The target is a DUF4258 domain-containing protein from Alphaproteobacteria, or possibly one domain of it: MHLTRHAEHRSIKRNIPMHVMDAIYEFGSPHPSRGLLSLTLDRKAIDLAAEDKVRRRHELCRYSGTYLIVDNEEQIVTVARRTRRFRH

The starting binder is a nanobody: QVKLEESGGGSVQAGGSLRLSCAASGHTDDIRIMGWFRQVPGKEREGVARIRTRAGSTWYADSVRDRFTISQDNAKNTVYLQMNSLKLEDTAIYYCTLVYLLGGSPLNRENVWGQGTQVTVSS

Backbone model:
């Protein structure tokens, strides 16, 4: 069974805690993506967002590879999750 | 309940420099992004530069990369746009903008726009 990418994004978005979404929005590593901006919760982003708090780091690590796509007005268009070892 | 105060616009000869400032006041705790758009009358507005206020990461339009620098003073909720090597094509109305999150939620964000300041580059 194949989920559409749109349906996949909606499903993942609903399962990602708001504090994780906020961390990605502020600290996510930016990459250009088809005229928009991808923000990824990678190691660098986790290091910045955790602020040396071990519990917060562990919480964020559970969502490593999650990314947001934002438009040119910084609205979230898409949220999705990648495997831990794959990054675009 | 967030207000923007813009300053620094004006006229300059090509090759010159200007520095724009934008200060946010009011309920500033939920500001996440500040920056500038510009618009030439009759054309679509375009993003110029943005900074994520907590991470410090920046973004620049290709047309201004390496000539414009955005920076911030977090203690004052103020951002600056240093515009160097100005070209005739940089003539536009420059709008300070920010993204403000209601209740800290990225799903409930507001864009706030300043009134704009004219930048005119002449030969």
């Amino acid at each position: 069974m194949h989920l559409t990418r749109h349906a996949e994004h909606r499903s993942i978005k609903r399962n990602i805690p708001m504090h994780v979404m906020d961390a990605i929005y502020e600290f996510g590593s930016p990459h250009p993506s088809r005229g928009l901006l991808s923000l990824t919760l990678d190691r660098k982003a986790i290091d910045l967002a955790a602020e040396d708090k071990v519990r917060r780091r562990h919480e964020l690590c559970r969502y490593s590879g999650t990314y947001l796509i934002v438009d040119n007005e910084e609205q979230i268009v898409t949220v999705a999750r990648r495997t831990r070892r794959f990054r675009h | 309940q967030v207000k923007l105060e813009e300053s620094g616009g004006g006229s300059v000869q090509a090759g010159g420099s200007l520095r724009l400032s934008c200060a946010a006041s009011g309920h500033t705790d939920d500001i996440r992004i500040m920056g500038w758009f510009r618009q030439v009358p009759g054309k679509e507005r375009e993003g110029v530069a943005r900074i994520r206020t907590r991470a410090g990461s920046t973004w620049y339009a290709d047309s201004v990369r390496d000539r414009f620098t955005i920076s911030q003073d977090n203690a004052k909720n103020t951002v600056y746009l240093q515009m160097n090597s100005l070209k005739l094509e940089d003539t536009a109305i420059y709008y300070c903008t920010l993204v403000y999150l209601l209740g800290g939620s990225p799903l409930n964000r507001e864009n706030v726009w300043g009134q704009g300041t004219q930048v005119t580059v002449s030969s």

The site combines target helices, which carry Met18, Met21, Asp22, Tyr25, Glu26 and Phe27, with strand residues such as Leu39 and Val79 and a loop running from Asn72 to Ile76. Numbering is sequential along each chain and follows no antibody scheme. All structures and binding effects here are inferred by computation, not observed. Each step alters the template, meaning the best design so far.

Problem: The first step changes arginine 54 to tyrosine in the binder's CDR2. Arg54 forms salt bridges with target Asp22 and Glu51, hydrogen-bonds through its backbone to Glu26, and lies against Glu26 and Phe27. What follows?

Solution: The substitution is predicted to impair binding and is dropped. No reliable pose emerges, perhaps because neutral tyrosine cannot replace the charge pairing.

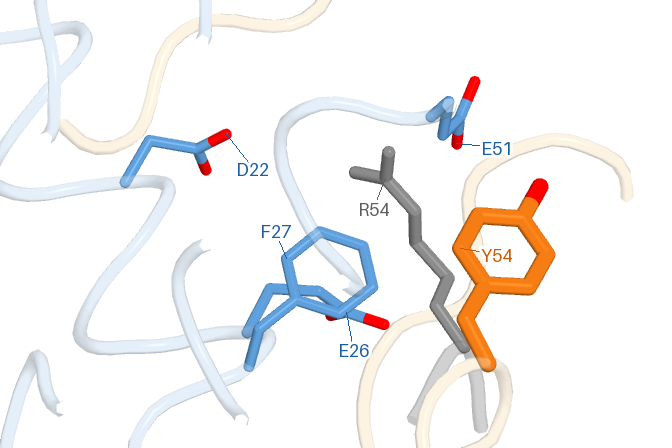
Arginine 54 to tyrosine near target Asp22, Glu26, Phe27 and Glu51, with the old side chain gray, the new one orange and target residues blue. These views use one predicted model apiece and draw its polar contacts as dashes; a bond that most other predictions lack is treated as absent in the text.

Problem: Leu107, in the binder's CDR3, rests on target Met18 and Met21. What does changing leucine 107 to phenylalanine do?

Solution: It is predicted to improve binding greatly, and Phe107 enters the template. The ring keeps both methionines and reaches target His9, Lys13, Ile76 and Val79, although binder Val99 loosens from Tyr25. The larger side chain probably fills this mostly nonpolar patch better.

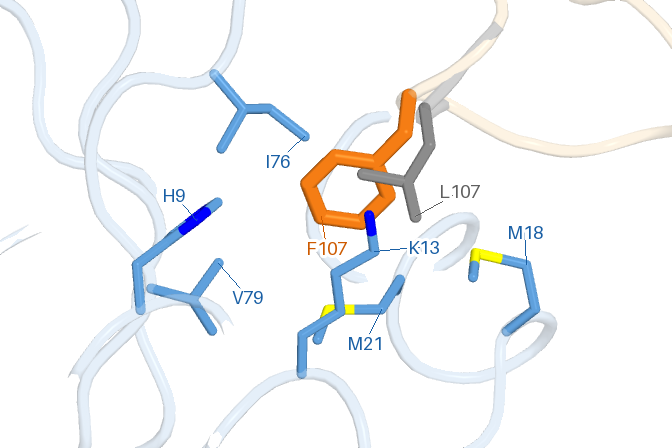
Leucine 107 to phenylalanine among target His9, Lys13, Met18, Met21, Ile76 and Val79.

Problem: Binder Ile33, in CDR1, touches target Tyr25 and Glu74. Arg109, in CDR3, hydrogen-bonds to Gln75 and the backbone of Glu73 and Glu74. How do isoleucine 33 to lysine and arginine 109 to glycine fare together?

Solution: The pair is predicted to impair binding severely, leaving the pose uncertain. Crowding a charge into position 33 or stripping the side chain from 109 could each be responsible.

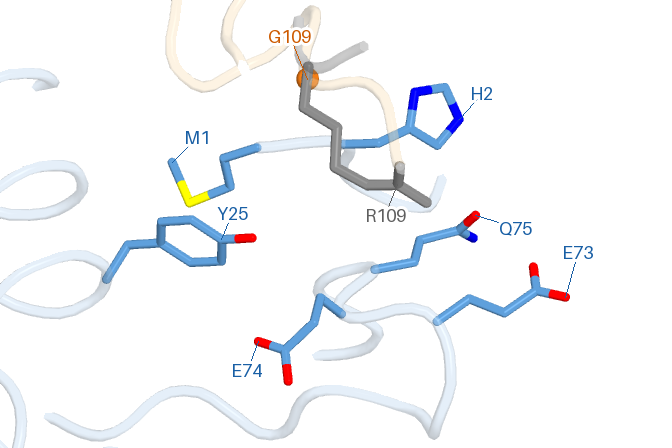
Arginine 109 to glycine beside target Glu73, Glu74 and Gln75.

Problem: Arg52, in the binder's CDR2, pairs with target Glu74, hydrogen-bonds to the Tyr25 backbone and touches Glu26 and Leu39. What about arginine 52 to tyrosine?

Solution: This is predicted to impair binding sharply, and the model cannot place the binder reliably. Tyrosine probably cannot tie the helix to the acidic loop as arginine does.

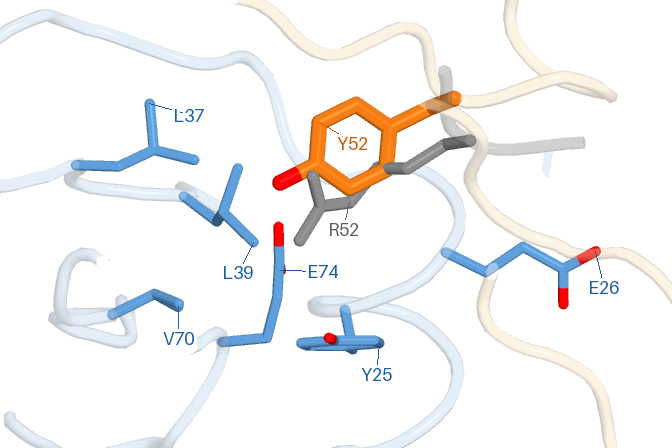
Arginine 52 to tyrosine near target Tyr25, Glu26, Leu39 and Glu74.

Problem: In CDR1, binder Arg32 makes a salt bridge with target Asp22 and leans on Tyr25. What is the effect of arginine 32 to glycine?

Solution: It is predicted to impair binding. Gly32 makes no lasting contact, and binder Arg54, Ser105 and Pro106 also lose contacts, despite gains at Phe37 and Phe107. The salt bridge may help seat the neighboring loops.

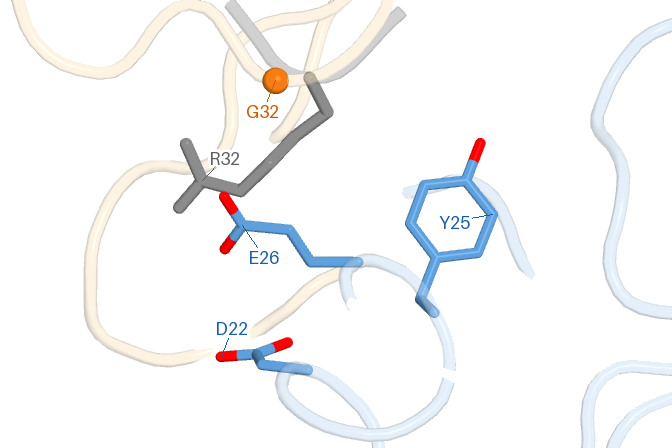
Arginine 32 to glycine opposite target Asp22, Tyr25 and Glu26.

Problem: Binder Phe107 sits among target Met18, Met21, Ile76 and Val79. Changing phenylalanine 107 to tyrosine adds a hydroxyl. What results?

Solution: The addition is predicted to impair binding heavily, with no dependable pose. The hydroxyl may lack room or a hydrogen-bond partner in these greasy surroundings.

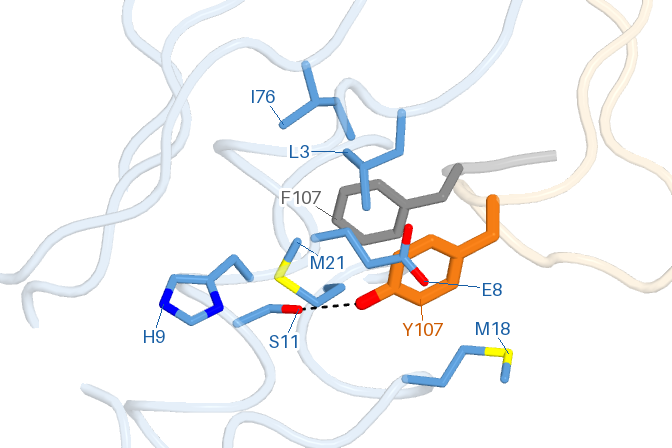
Phenylalanine 107 to tyrosine near target Met18, Met21 and Ile76.

Problem: This step combines arginine 32 to tyrosine with phenylalanine 107 to methionine, at the binder residues facing target Asp22 and the methionine patch, respectively. How does it compare?

Solution: It is predicted to impair binding greatly, and the docking becomes uncertain. A charge and a rigid ring disappear together, so this step cannot apportion the loss.

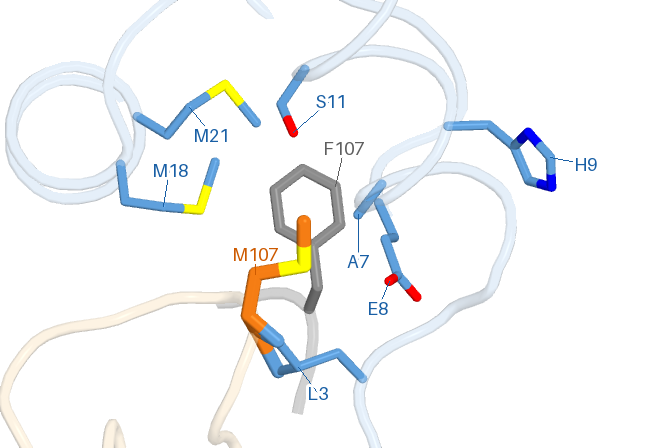
Phenylalanine 107 to methionine near target Ala7, Met18 and Met21.

Problem: In the binder's CDR2, Ala55 touches target Glu26 and Phe27, while Ser57 has no consistent partner. What do alanine 55 to serine and serine 57 to alanine do?

Solution: Together they are predicted to impair binding severely, and no trustworthy pose remains. Serine may suit Phe27 poorly, or the loop may change shape, but the contacts hardly explain so large an effect.

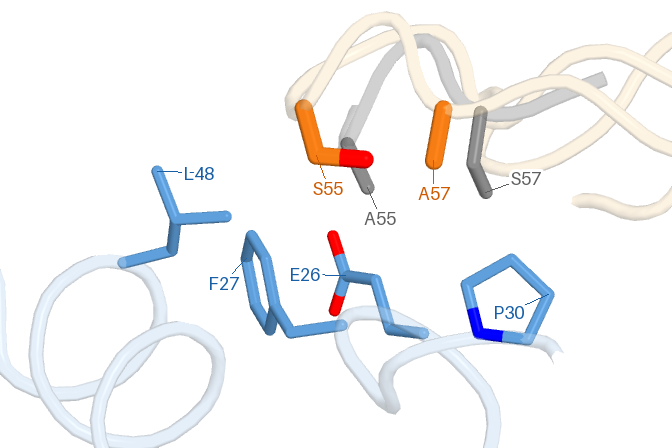
Alanine 55 to serine and serine 57 to alanine near target Glu26, Phe27 and Pro30.

Problem: In the binder's CDR3, Leu101 lies against target Tyr25 and Asn111 grazes Glu73. What comes of leucine 101 to aspartate with asparagine 111 to tyrosine?

Solution: The combination is predicted to impair binding strongly, leaving the binder without a clear placement. Aspartate brings negative charge to an acidic surface, though the bulk of Tyr111 could also be at fault.

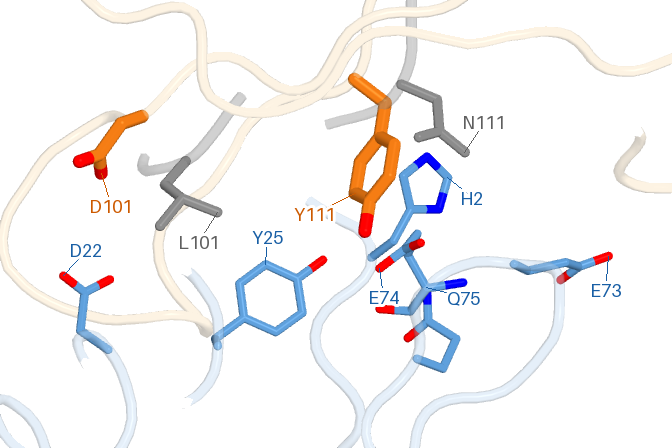
Leucine 101 to aspartate and asparagine 111 to tyrosine near target Asp22, Tyr25 and Glu73.

Problem: Binder Phe107 occupies the methionine patch, and Arg109 hydrogen-bonds along target Glu73 to Gln75. How do phenylalanine 107 to leucine and arginine 109 to isoleucine fare?

Solution: Predicted binding is about unchanged, so the template stands. Leu107 touches target Ala7, Met18, Met21 and Ile76, Ile109 touches Gln75, and binder Asn111 gains a hydrogen bond to the Glu73 backbone. Since leucine earlier did much worse than phenylalanine, Ile109 may be compensating.

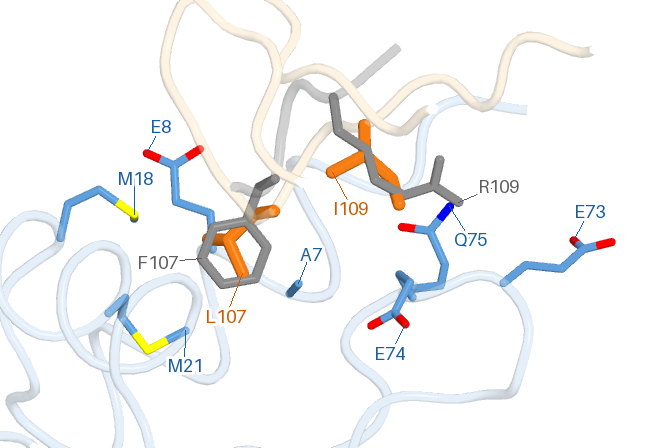
Phenylalanine 107 to leucine and arginine 109 to isoleucine near target Met18, Met21 and Gln75.

Problem: Val99, in the binder's CDR3, only brushes target Tyr25, Glu73 and Glu74. What happens with valine 99 to tryptophan?

Solution: This is predicted to impair binding. Trp99 hydrogen-bonds to the Glu73 backbone and meets Glu74, but binder Arg32, Arg54 and Phe107 each give up contact. The large ring probably nudges the rest of the interface out of place.

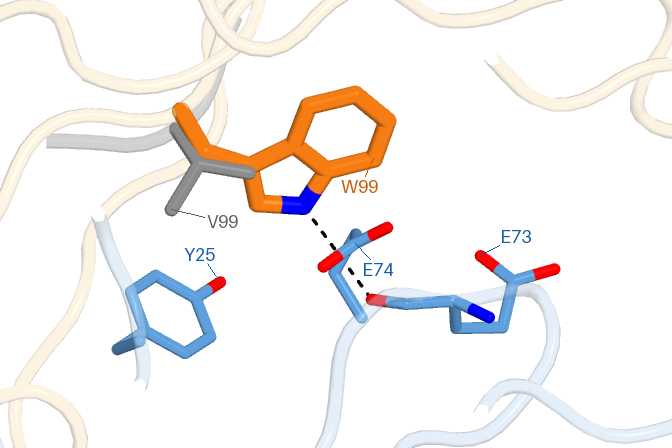
Valine 99 to tryptophan beside target Tyr25, Glu73 and Glu74.

Problem: Binder Arg32 pairs with target Asp22 and touches Tyr25. What does arginine 32 to tyrosine do alone?

Solution: It is predicted to impair binding, though less than when combined with Met107. Tyr32 touches target Glu26 instead, and binder Arg45 loses its salt bridge to Glu73. With glycine also falling short, charge seems to matter here more than bulk.

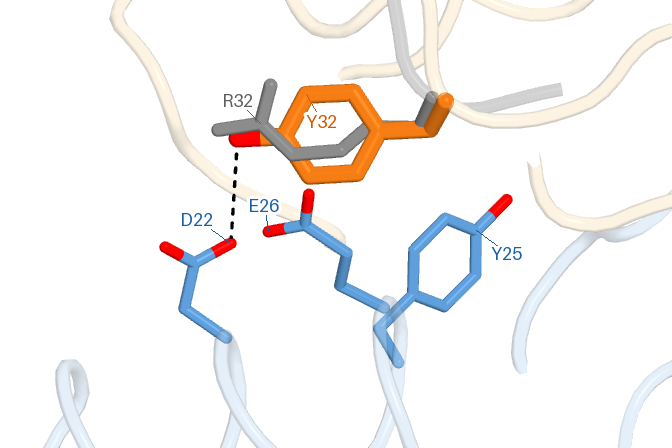
Arginine 32 to tyrosine opposite target Asp22, Tyr25 and Glu26.

Problem: Binder Leu101 contacts target Tyr25, and Arg109 runs along the Glu73 to Gln75 loop. What about leucine 101 to glutamine plus arginine 109 to phenylalanine?

Solution: These substitutions are predicted to impair binding greatly and yield no convincing pose. Glutamine may be too polar for Tyr25, or the ring too bulky for the loop.

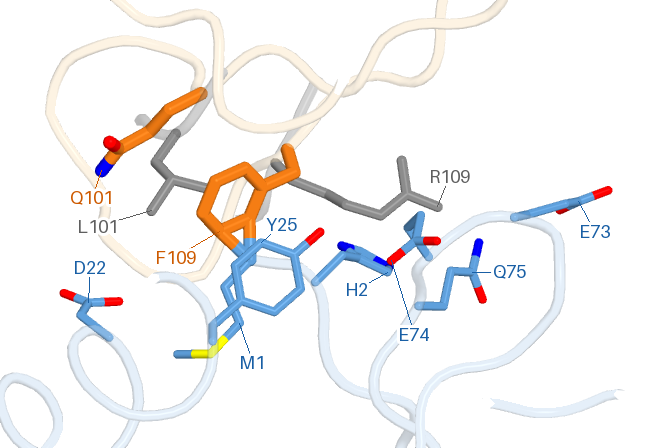
Leucine 101 to glutamine and arginine 109 to phenylalanine near target Tyr25, Glu74 and Gln75.

Problem: Binder Arg52 links the target's Tyr25 backbone to Glu74. What follows from arginine 52 to glutamate?

Solution: The charge reversal is predicted to impair binding severely, and the pose is unresolved. Glutamate cannot donate the hydrogen bond and is probably repelled by target Glu26 and Glu74.

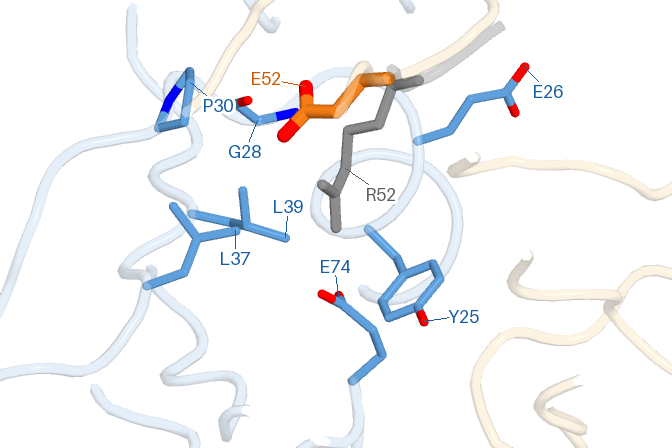
Arginine 52 to glutamate near target Tyr25, Glu26 and Glu74.

Problem: In the template, binder Arg54 touches and hydrogen-bonds to target Glu26, while Phe107 covers Met18 and Met21. How do arginine 54 to tryptophan and phenylalanine 107 to isoleucine compare?

Solution: They are predicted to impair binding sharply, with no credible docking. Either could contribute, since an aromatic at 54 and a smaller residue at 107 have each done worse before.

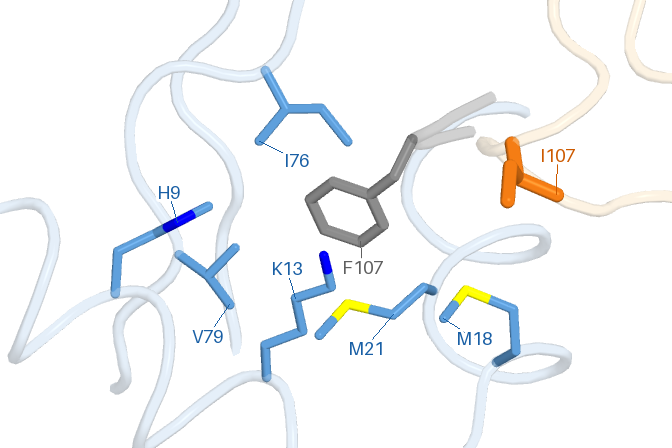
Phenylalanine 107 to isoleucine, laid onto the template's pose, near target Met18, Met21, Ile76 and Val79.

Problem: Binder Arg109 hydrogen-bonds to target Glu73, Glu74 and Gln75. Changing arginine 109 to lysine keeps the charge. What is the outcome?

Solution: It is predicted to impair binding greatly. Lys109 still touches Glu74 and Gln75 but makes none of the hydrogen bonds, and binder Phe107 shifts from Val79 toward Thr4 and Glu8. Charge alone seems insufficient. Lysine may pay for being partly buried without bonding partners, a cost isoleucine would avoid.

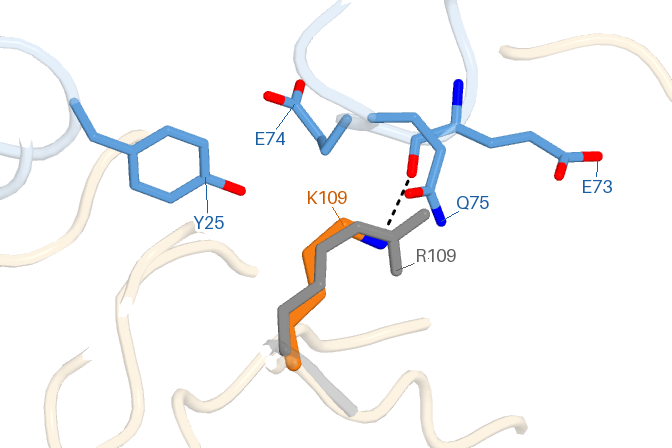
Arginine 109 to lysine beside target Glu73, Glu74 and Gln75.

Problem: Ser105, in the binder's CDR3, touches target Met18. What does serine 105 to asparagine do?

Solution: It is predicted to improve binding, and Asn105 joins the template. Its partner is still Met18, so the contacts do not explain the gain.

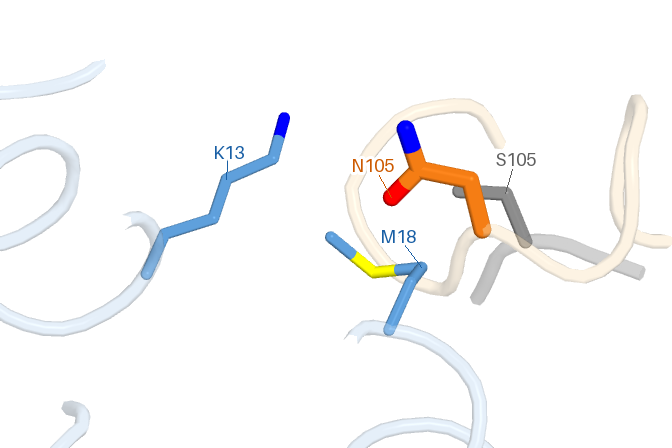
Serine 105 to asparagine near target Lys13 and Met18.

Problem: Binder Ile33 touches target Tyr25 and Glu74, and Arg109 bonds to the Glu73 to Gln75 loop. How do isoleucine 33 to valine and arginine 109 to isoleucine fare?

Solution: The pair is predicted to improve binding, and both are carried forward. Val33 retains Glu74, Ile109 rests against Glu74 and Gln75, and binder Asn111 again hydrogen-bonds to the Glu73 backbone. Asn111 may take over part of arginine's role, but neither substitution can be credited alone.

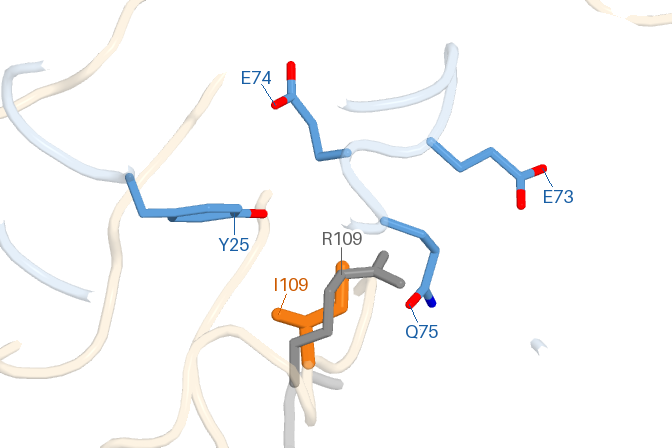
Arginine 109 to isoleucine beside target Glu73, Glu74 and Gln75.

Problem: Binder Arg52 still bonds to target Tyr25 and Glu74 and touches Leu39. What results from arginine 52 to valine?

Solution: This is predicted to impair binding heavily. The pose shifts: Val52 meets target Pro30, while binder Val33 and Arg50 lose their packing against Glu74 and touch Leu37. As with tyrosine and glutamate, the likely cause is loss of the arginine anchor.

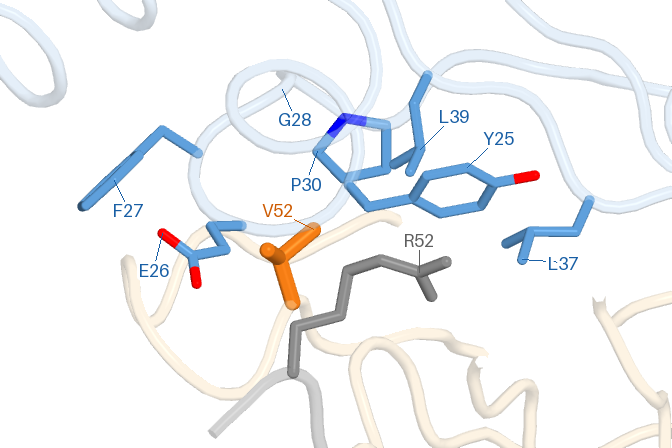
Arginine 52 to valine near target Tyr25, Pro30, Leu37 and Leu39.

The best design carries Val33, Asn105, Phe107 and Ile109. It has a confidently modelled interface and is predicted to bind far better than the starting nanobody: QVKLEESGGGSVQAGGSLRLSCAASGHTDDIRVMGWFRQVPGKEREGVARIRTRAGSTWYADSVRDRFTISQDNAKNTVYLQMNSLKLEDTAIYYCTLVYLLGGNPFNIENVWGQGTQVTVSS

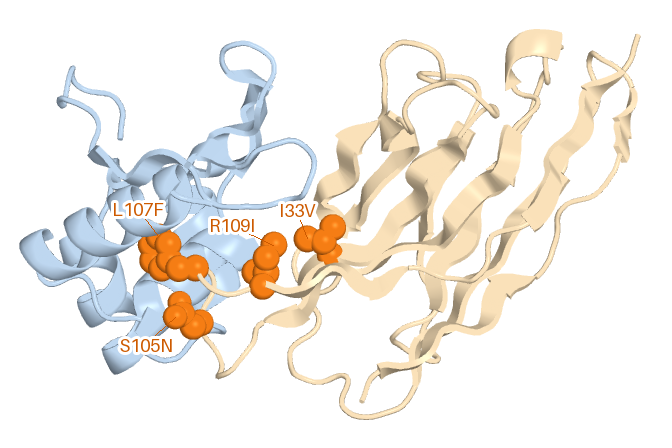
The final complex, with the target pale blue, the binder pale orange and side chains that differ from the start as orange spheres.

The predictions favor a binder that meets this target's acidic residues with arginines. Arg52, linking target Tyr25 to Glu74, tolerates none of the replacements tried. Arg32 and Arg54 serve Asp22 and Glu26, while Arg50 and framework Arg45 pair with Glu74 and Glu73.

For the patch around target Met18, Met21, Ile76 and Val79, they favor phenylalanine at binder position 107, with Pro106 and Asn105 alongside. Moderately sized nonpolar residues suit positions 33, 99 and 101, near target Tyr25 and Glu74. Position 109 accepts either a hydrogen-bonding arginine or, in the best design, isoleucine accompanied by Val33 and the bond from Asn111 to Glu73.

The predictions argue against replacing the arginines at 32, 52 and 54, and against tyrosine at 107, tryptophan at 99 or lysine at 109. Polar residues at 101 and the changes at 55 and 57 also look unfavorable, though they are tested only in pairs.